# Fitting a nanobody to a metal-binding protein, swap by swap

A glutamate stands out on one helix of our target, a charged side chain among mostly small or oily neighbours. The target is a metal-binding protein, possibly just one domain of it, and the binder is a 123-residue nanobody.

Target sequence: MTTWITICDTCKRTDWDARAPGRTDGEALAELIETAAAAQPEVRTRRHSCLMGCTSGCNVTVQAAGKITYTLGDFEASGEAAEAIVGYAALHAVSDSGQVPYKTWPQGVKGHFVTRHPPLPPEDDTP

Starting nanobody: QVQLVESGGGLAKPGGSLRLSCVATGTDSSIYARGWYRQAPGKDRELVAEIYLRIFRRYADSVKGRFTISRDDAKNAVYLQMSDLKSEDTAVYYCNIQLIAKEDDLPYLENYWGQGTRVTVSS

Predicted complex (target, then binder):
Amino acid sequence: MTTWITICDTCKRTDWDARAPGRTDGEALAELIETAAAAQPEVRTRRHSCLMGCTSGCNVTVQAAGKITYTLGDFEASGEAAEAIVGYAALHAVSDSGQVPYKTWPQGVKGHFVTRHPPLPPEDDTP
Amino acid sequence: QVQLVESGGGLAKPGGSLRLSCVATGTDSSIYARGWYRQAPGKDRELVAEIYLRIFRRYADSVKGRFTISRDDAKNAVYLQMSDLKSEDTAVYYCNIQLIAKEDDLPYLENYWGQGTRVTVSS
Repeated sequence: MTTWITICDTCKRTDWDARAPGRTDGEALAELIETAAAAQPEVRTRRHSCLMGCTSGCNVTVQAAGKITYTLGDFEASGEAAEAIVGYAALHAVSDSGQVPYKTWPQGVKGHFVTRHPPLPPEDDTP
Repeated sequence: QVQLVESGGGLAKPGGSLRLSCVATGTDSSIYARGWYRQAPGKDRELVAEIYLRIFRRYADSVKGRFTISRDDAKNAVYLQMSDLKSEDTAVYYCNIQLIAKEDDLPYLENYWGQGTRVTVSS
């Protein structure tokens, strides 16, 4: 089973301009997540130019077909954030529903959940 | 069946070095973490070092800069290189593997332990 991490790569945190190397905080976090996820065959990554969560930035979405989708936010572009996000995604991939028991959460994702979305209804779910 | 075989313990002098090895067999699940814990007489078992999510490493503060964890995936092995040994490193060292398992379609972490290998550091 494969879980996707969708990474907002346009996120800019409040101190962005002071470090203007031309790379956003979202791009920096994306590079770290991509590196961490490369060793995880059950986790895939993609970038998206805006997840509309800039005030809770940086943010990512963790999703898989037929599973609950989670948006997580308020991350710094750090190695610790990247490993926590990828660790959560690896556990999400094992879950049939997308639910991950709180006891197993990486510490770095606790307090970072923004939204939860149920999976789309099955196409043949007609009353 | 998961089986863990530790080796490399023994007697060392302060300032010396030892290398612990742990070889796993019977794993057919994703490994979440693997590493080393230790237990000194009369104390609780404590984390020494681990590799988790294949590439990330943690160390106890007391061993940072002195111990190095590494792995050999072809042998399904994890190693602990212990340098600048101190008397407080005297303990039984246990190999640990955490596997991702499922119960009721939800993930959980299942722990497996070796039998322990004794490390004694004394003058």

Every structure and every effect on binding here is computed, not measured. Numbering runs sequentially along each chain and follows no antibody scheme.

That glutamate is target E83. In the starting model, the nanobody's CDR2 loop sits against it and reaches across to target A36 through E42. CDR3 covers target L91 and V94, farther along the E83 helix, and the loop from S95 to P101. Each round makes one or two swaps in the running best, which begins as the starting nanobody.

## Round 1: L106I

After L106I, the binder is predicted to bind far more loosely. In CDR3, L106 rests against target Q99 and P101, whereas the isoleucine version cannot be placed reliably on the target. The two side chains are equally large and similarly oily, so branching closer to the backbone may be a poor fit here. L106 stays.

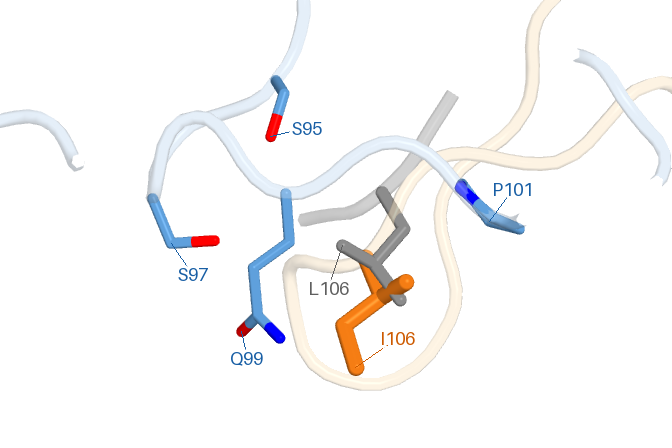
L106I beside target S95, S97, Q99 and P101, with the old side chain gray, the new one orange and target residues blue. The close-ups each come from a single predicted structure, whose polar contacts are dashed; some don't hold up in repeat predictions, and the text doesn't count them.

## Round 2: L53G and L106K

Given L53G and L106K, the binder is expected to bind much worse. Binder L53 lies against target G87 and hydrogen-bonds through its backbone to Q40, while binder L106 covers the target's P101 loop. The variant has no dependable pose. Losing a leucine from both CDR2 and CDR3 could explain that, but we cannot apportion the blame. Neither swap is kept.

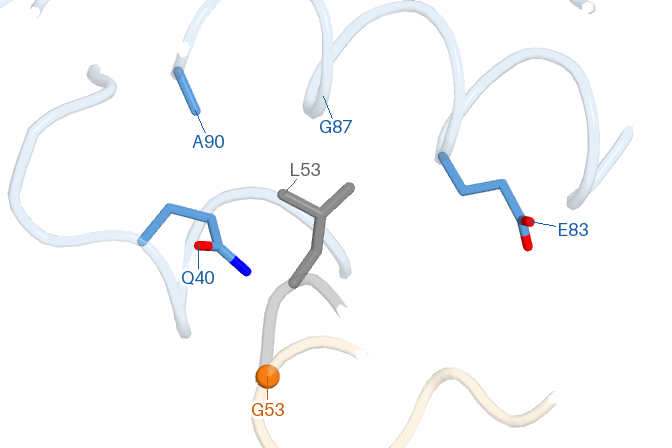
L53G, overlaid on the earlier pose, with target Q40, E83, G87 and A90.

## Round 3: Y52L and L109D

When Y52L and L109D enter the running best, predicted binding declines sharply. Binder Y52 leans on target E83 and hydrogen-bonds to it, and binder L109 just grazes target L91. Leucine cannot make that hydrogen bond, and aspartate would bring charge near an oily surface. With no trustworthy complex to inspect, either could be responsible, and both are dropped.

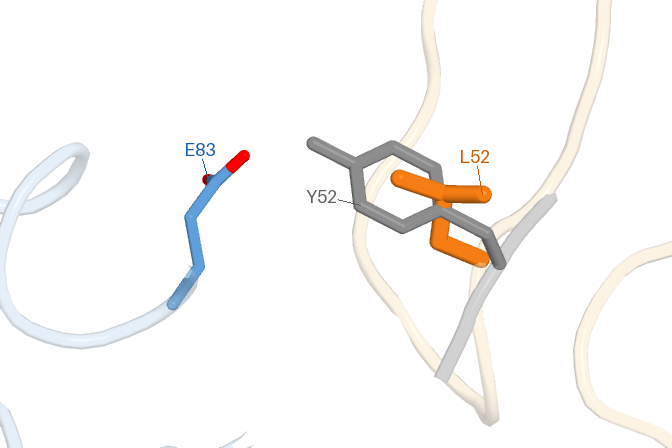
Y52L, overlaid on the earlier pose, next to target E83.

## Round 4: I55D

With I55D in place, the modelled binder plausibly binds worse. I55, in CDR2, only brushes target T35, A36 and A39, yet the variant finds no convincing position. These small, uncharged neighbours probably offer aspartate little in return for the water it would have to shed. The running best is unchanged.

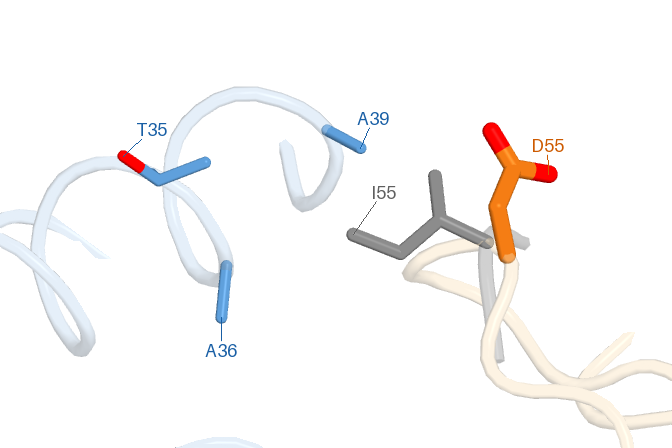
I55D, overlaid on the earlier pose, with target T35, A36 and A39.

## Round 5: I100V and P107I

Following I100V and P107I, the target is predicted to be bound about as well as by the running best. Binder I100 sits against target L91 and V94, which the shorter valine scarcely reaches. Isoleucine at 107 keeps the proline's contacts with target V94, S95 and P101 but lets go of L91.

The whole pose shifts, too. Binder Y32 now meets target L91 and T104 and hydrogen-bonds to the T104 backbone, while CDR2 loses hydrogen bonds to target E83 and Q40 and a contact with A36. The gains and losses may simply cancel. The pair is not carried forward.

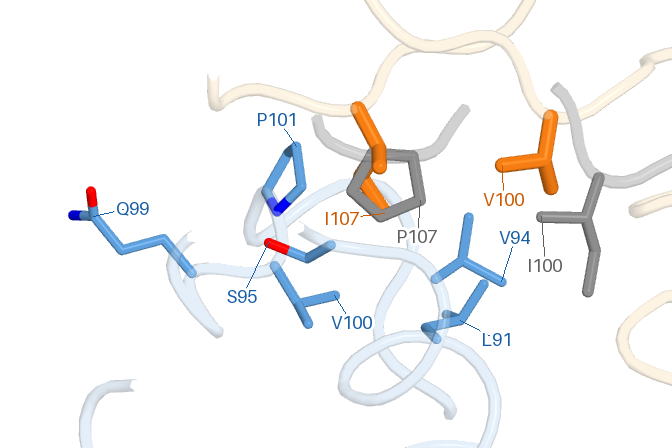
P107I and I100V among target L91, V94, S95, Q99, V100 and P101.

## Round 6: L53N

On this prediction, L53N would make binding weaker. L53 bonds to target Q40 through its backbone, which asparagine could also do in principle, yet the variant's placement is uncertain. That points to the side chain: leucine probably suits the exposed helix surface at target G87 better than a polar amide does. L53 stays.

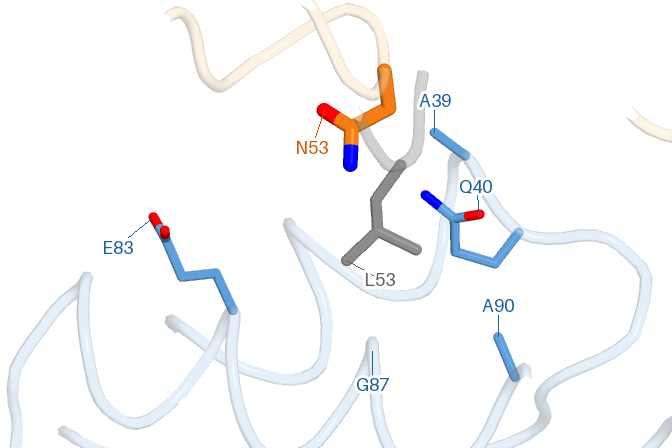
L53N, overlaid on the earlier pose, with target A39, Q40, E83, G87 and A90.

## Round 7: Y52P

After Y52P, the binder is predicted to bind tighter. Proline gives up the tyrosine's hydrogen bond to target E83 and hardly reaches that residue, but the neighbours rearrange. Binder L53 trades its target G87 contact and its backbone bond to Q40 for a seat on E83 and V86. Binder Y32 moves onto target G87, and binder F56 leaves target A36.

A smaller, stiffer residue may let CDR2 settle more favorably on the helix, even at the cost of hydrogen bonds. Y52P joins the running best.

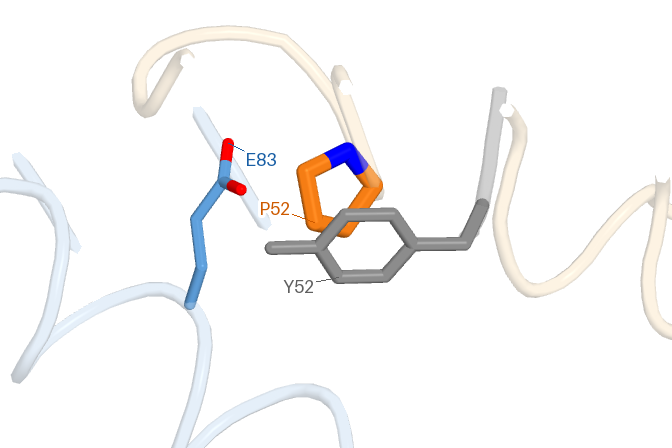
Y52P next to target E83.

## Round 8: P107S

If the binder is given P107S, it is expected to bind far worse. P107 nestles among target L91, V94, S95, V100 and P101, where the helix gives way to a loop. With serine, no reliable complex emerges. A small polar side chain probably fills this mostly oily corner poorly, and it may also loosen CDR3. P107 stays.

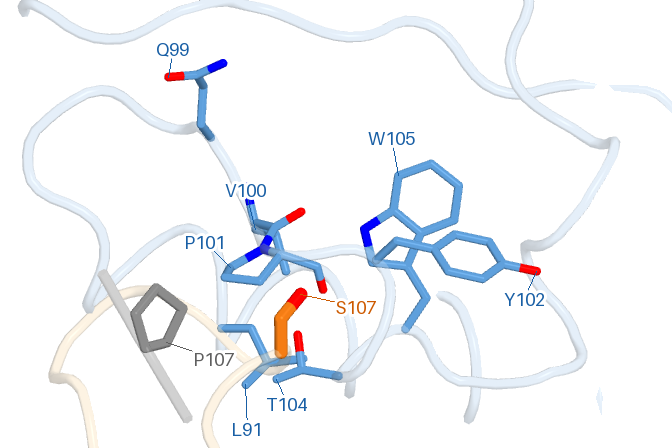
P107S, overlaid on the earlier pose, with target residues including L91, V100, P101 and W105.

## Round 9: D105N and P107L

When D105N and P107L are introduced, computed binding falls steeply. Binder D105 shares a backbone hydrogen bond with target D96, which holds their negative side chains close together. Asparagine should ease that repulsion, while leucine might fit badly in the corner that binder P107 occupies. The variant cannot be positioned with confidence, though, so the two effects stay entangled. Both swaps are discarded.

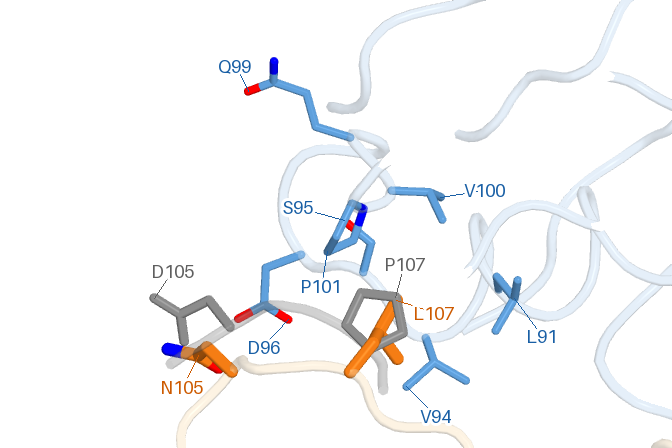
P107L and D105N with target L91, V94, S95, D96 and P101.

## Round 10: I31E

With I31E in place, the prediction is for much poorer binding. I31, in CDR1, makes only glancing contact with target Q40, and the glutamate version has no settled pose. So light a contact does not explain so large a loss. I31 is retained.

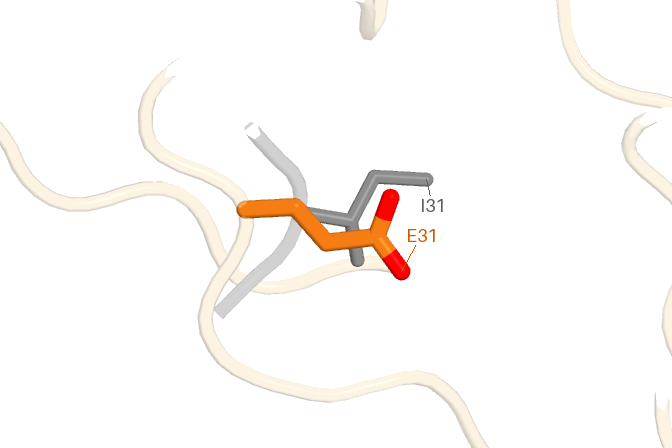
I31E, with no target residue near enough to be drawn.

## Round 11: K102H

Following K102H, the target is expected to be bound far less well than by the running best. In CDR3, K102 lies along target V94 and forms a salt bridge with D96. Histidine is shorter and mostly uncharged at neutral pH, so it probably cannot do both jobs, and the model fails to place the variant convincingly. K102 stays.

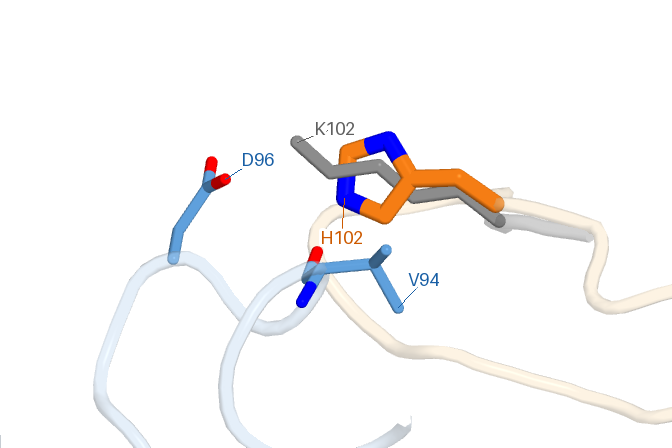
K102H beside target V94 and D96.

## Round 12: S30P

On this prediction, S30P would leave binding about the same. S30, in CDR1, skims target P41, and proline makes fuller contact with it. The extra touch on this target loop apparently adds little, and the swap is not adopted.

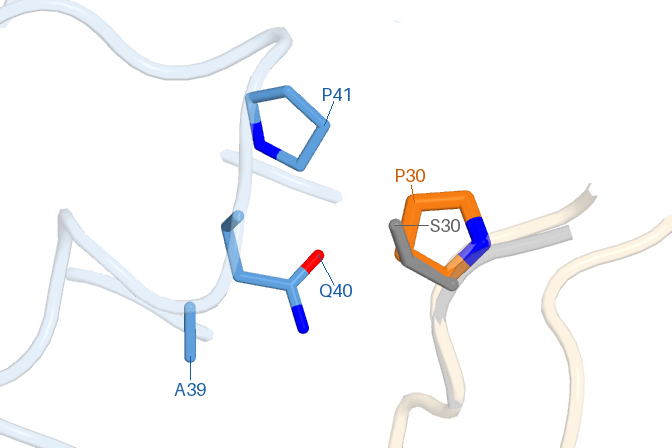
S30P near target A39, Q40 and P41.

## Round 13: L53F and R54G

After L53F and R54G, the modelled binder likely binds as before. Phenylalanine keeps the leucine's contacts with target Q40, E83 and V86 and adds G87. Glycine loses the arginine's contact with target A39, and both positions still hydrogen-bond to target E83 through their backbones.

Position 53 seems to have room for a larger oily group, at least beside glycine, although a gain from one swap could mask a loss from the other. Neither is kept.

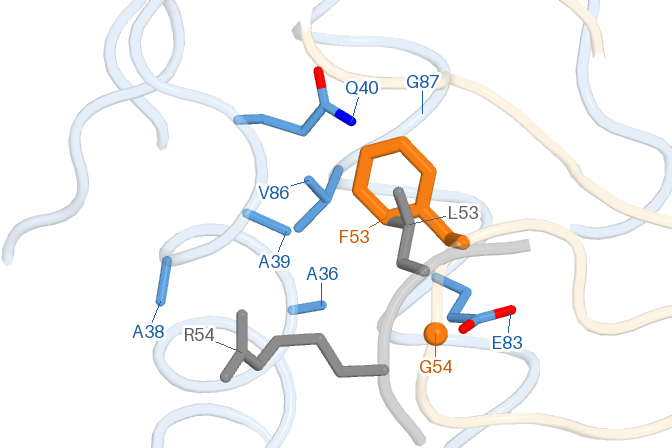
L53F and R54G with target A39, Q40, E83, V86 and G87.

## Round 14: K102H and P107S

Given K102H and P107S together, the binder is predicted to bind much worse. Each was damaging alone, and combining them yields no credible pose either. The likely costs are the same: the lysine's salt bridge to target D96 and the proline's fit between target L91 and P101. The running best stands.

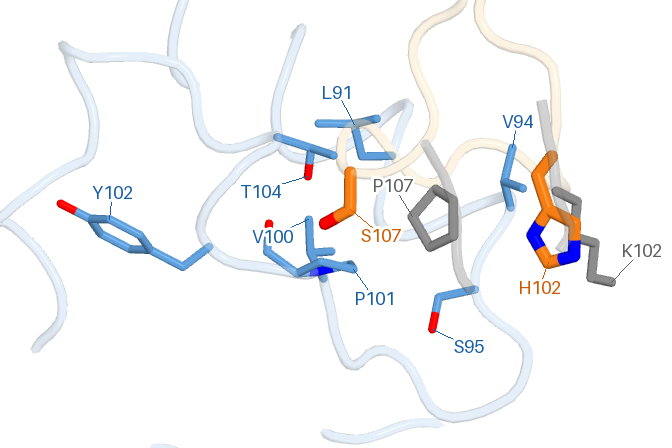
P107S and K102H, overlaid on the earlier pose, with target L91, V94, S95, V100 and P101.

## Round 15: R34E

When R34E is introduced into the running best, predicted binding improves. Neither arginine nor glutamate at this CDR1 position touches the target consistently, and the changes appear in CDR2. Binder P52 closes onto target E83, and binder L53 regains target G87 and its backbone bond to Q40. Meanwhile, binder R54 and I55 lose backbone bonds to target E83, and binder F56 leaves target E80.

The charge reversal may act indirectly on how the loops sit, but the contacts do not establish why it helps. R34E is carried forward.

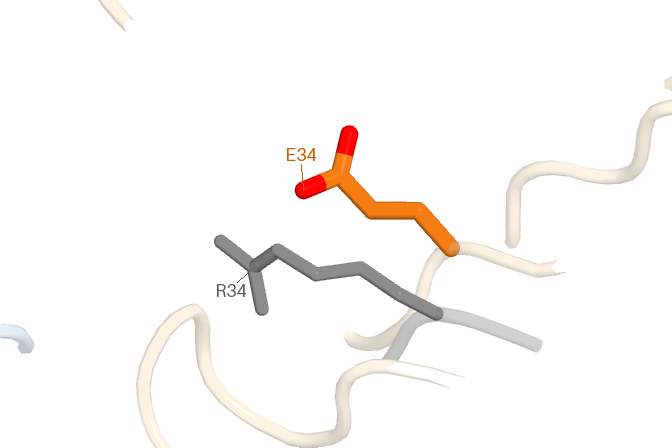
R34E, with no target residue near enough to be drawn.

## Round 16: I55V and D105G

With I55V and D105G in place, the modelled binder plausibly binds better. Valine at 55 keeps contact with target A36 while releasing T35. Glycine at 105 preserves the backbone hydrogen bond with target D96 and removes the acidic side chain that pressed against it.

Relief of charge repulsion is an appealing explanation, but neither swap is tested alone, so the credit belongs to the pair. Both join the running best.

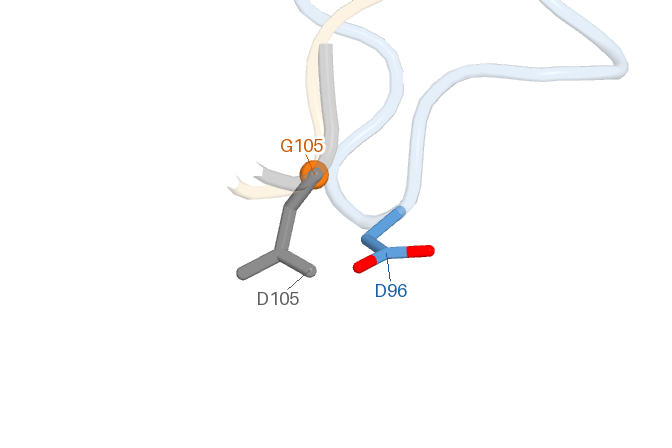
D105G beside target D96.

## Round 17: K102Y

Following K102Y, the target is predicted to be bound less well than by the running best. Tyrosine still lies against target V94, and it touches and hydrogen-bonds to D96. The salt bridge is gone, however, and binder L106 loses target Q99. As with histidine, a side chain lacking a full positive charge seems a poorer partner for this aspartate. K102 stays.

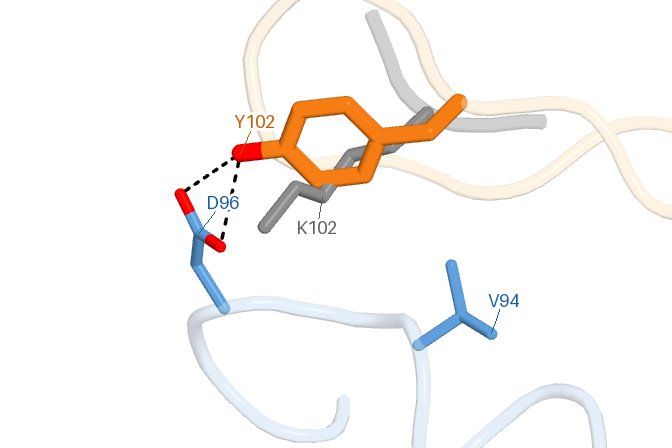
K102Y beside target V94 and D96.

## Round 18: S29T and P52G

On this prediction, S29T and P52G would make little difference to binding. Threonine at binder position 29 loses the serine's faint touch on target P41. Glycine at 52 only grazes target E83, where proline sat snugly, and binder V55 slips off target A36. This suggests that proline's ring is not essential, and that removing tyrosine's bulk may have mattered more. Neither swap is kept.

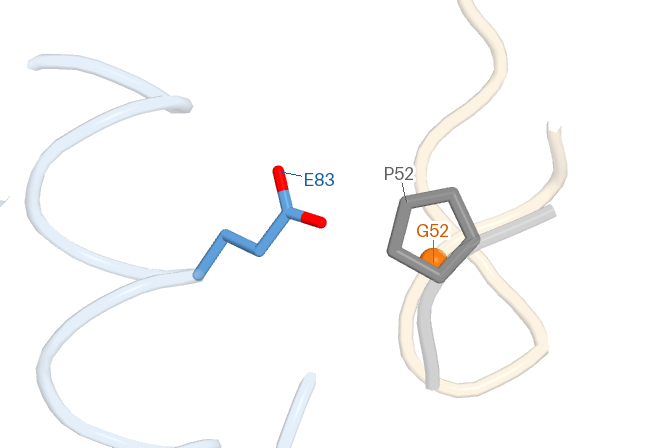
P52G next to target E83.

## What this target wants

The overall best is the design from round 16, carrying R34E, Y52P, I55V and D105G. It is predicted to bind far better than the starting nanobody, with moderate confidence in the modelled interface.

Final nanobody: QVQLVESGGGLAKPGGSLRLSCVATGTDSSIYAEGWYRQAPGKDRELVAEIPLRVFRRYADSVKGRFTISRDDAKNAVYLQMSDLKSEDTAVYYCNIQLIAKEDGLPYLENYWGQGTRVTVSS

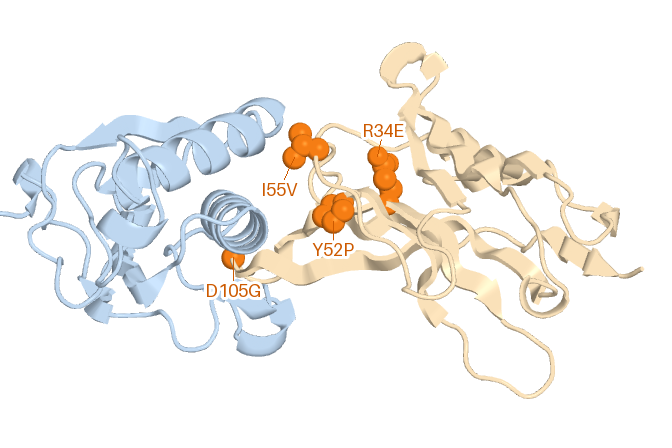
The final complex, with the target pale blue, the binder pale orange and side chains that differ from the start shown as orange spheres.

Along the target's E83 helix, the predictions favor mostly nonpolar cover. Binder L53 spans target Q40, E83, V86 and G87, binder F56 meets target A36, G79, A82 and E83, and binder Y32 covers target G87 and L91. Binder R58 answers the glutamate's charge with a salt bridge, although Y32, F56 and R58 are never swapped. The favored CDR2 has a small residue at 52 and oily ones at 53 and 55. Away from direct contact, binder position 34 does better with glutamate than arginine.

In CDR3, the predictions favor keeping I100 against target A90, L91 and V94, L106 against target Q99 and P101, and P107 in the corner between helix and loop. Isoleucine at 107 is tolerated alongside I100V, in a shifted pose. Target D96 is best served by a lysine at binder 102 and a backbone hydrogen bond from 105, where glycine suffices.

The predictions argue against asparagine at binder 53, acids at 31 or 55, histidine or tyrosine at 102, serine at 107, and even the modest change to isoleucine at 106. They favor a binder that fits oily side chains closely to the helix and its neighbouring loop, and meets target E83 and D96 with positive charge.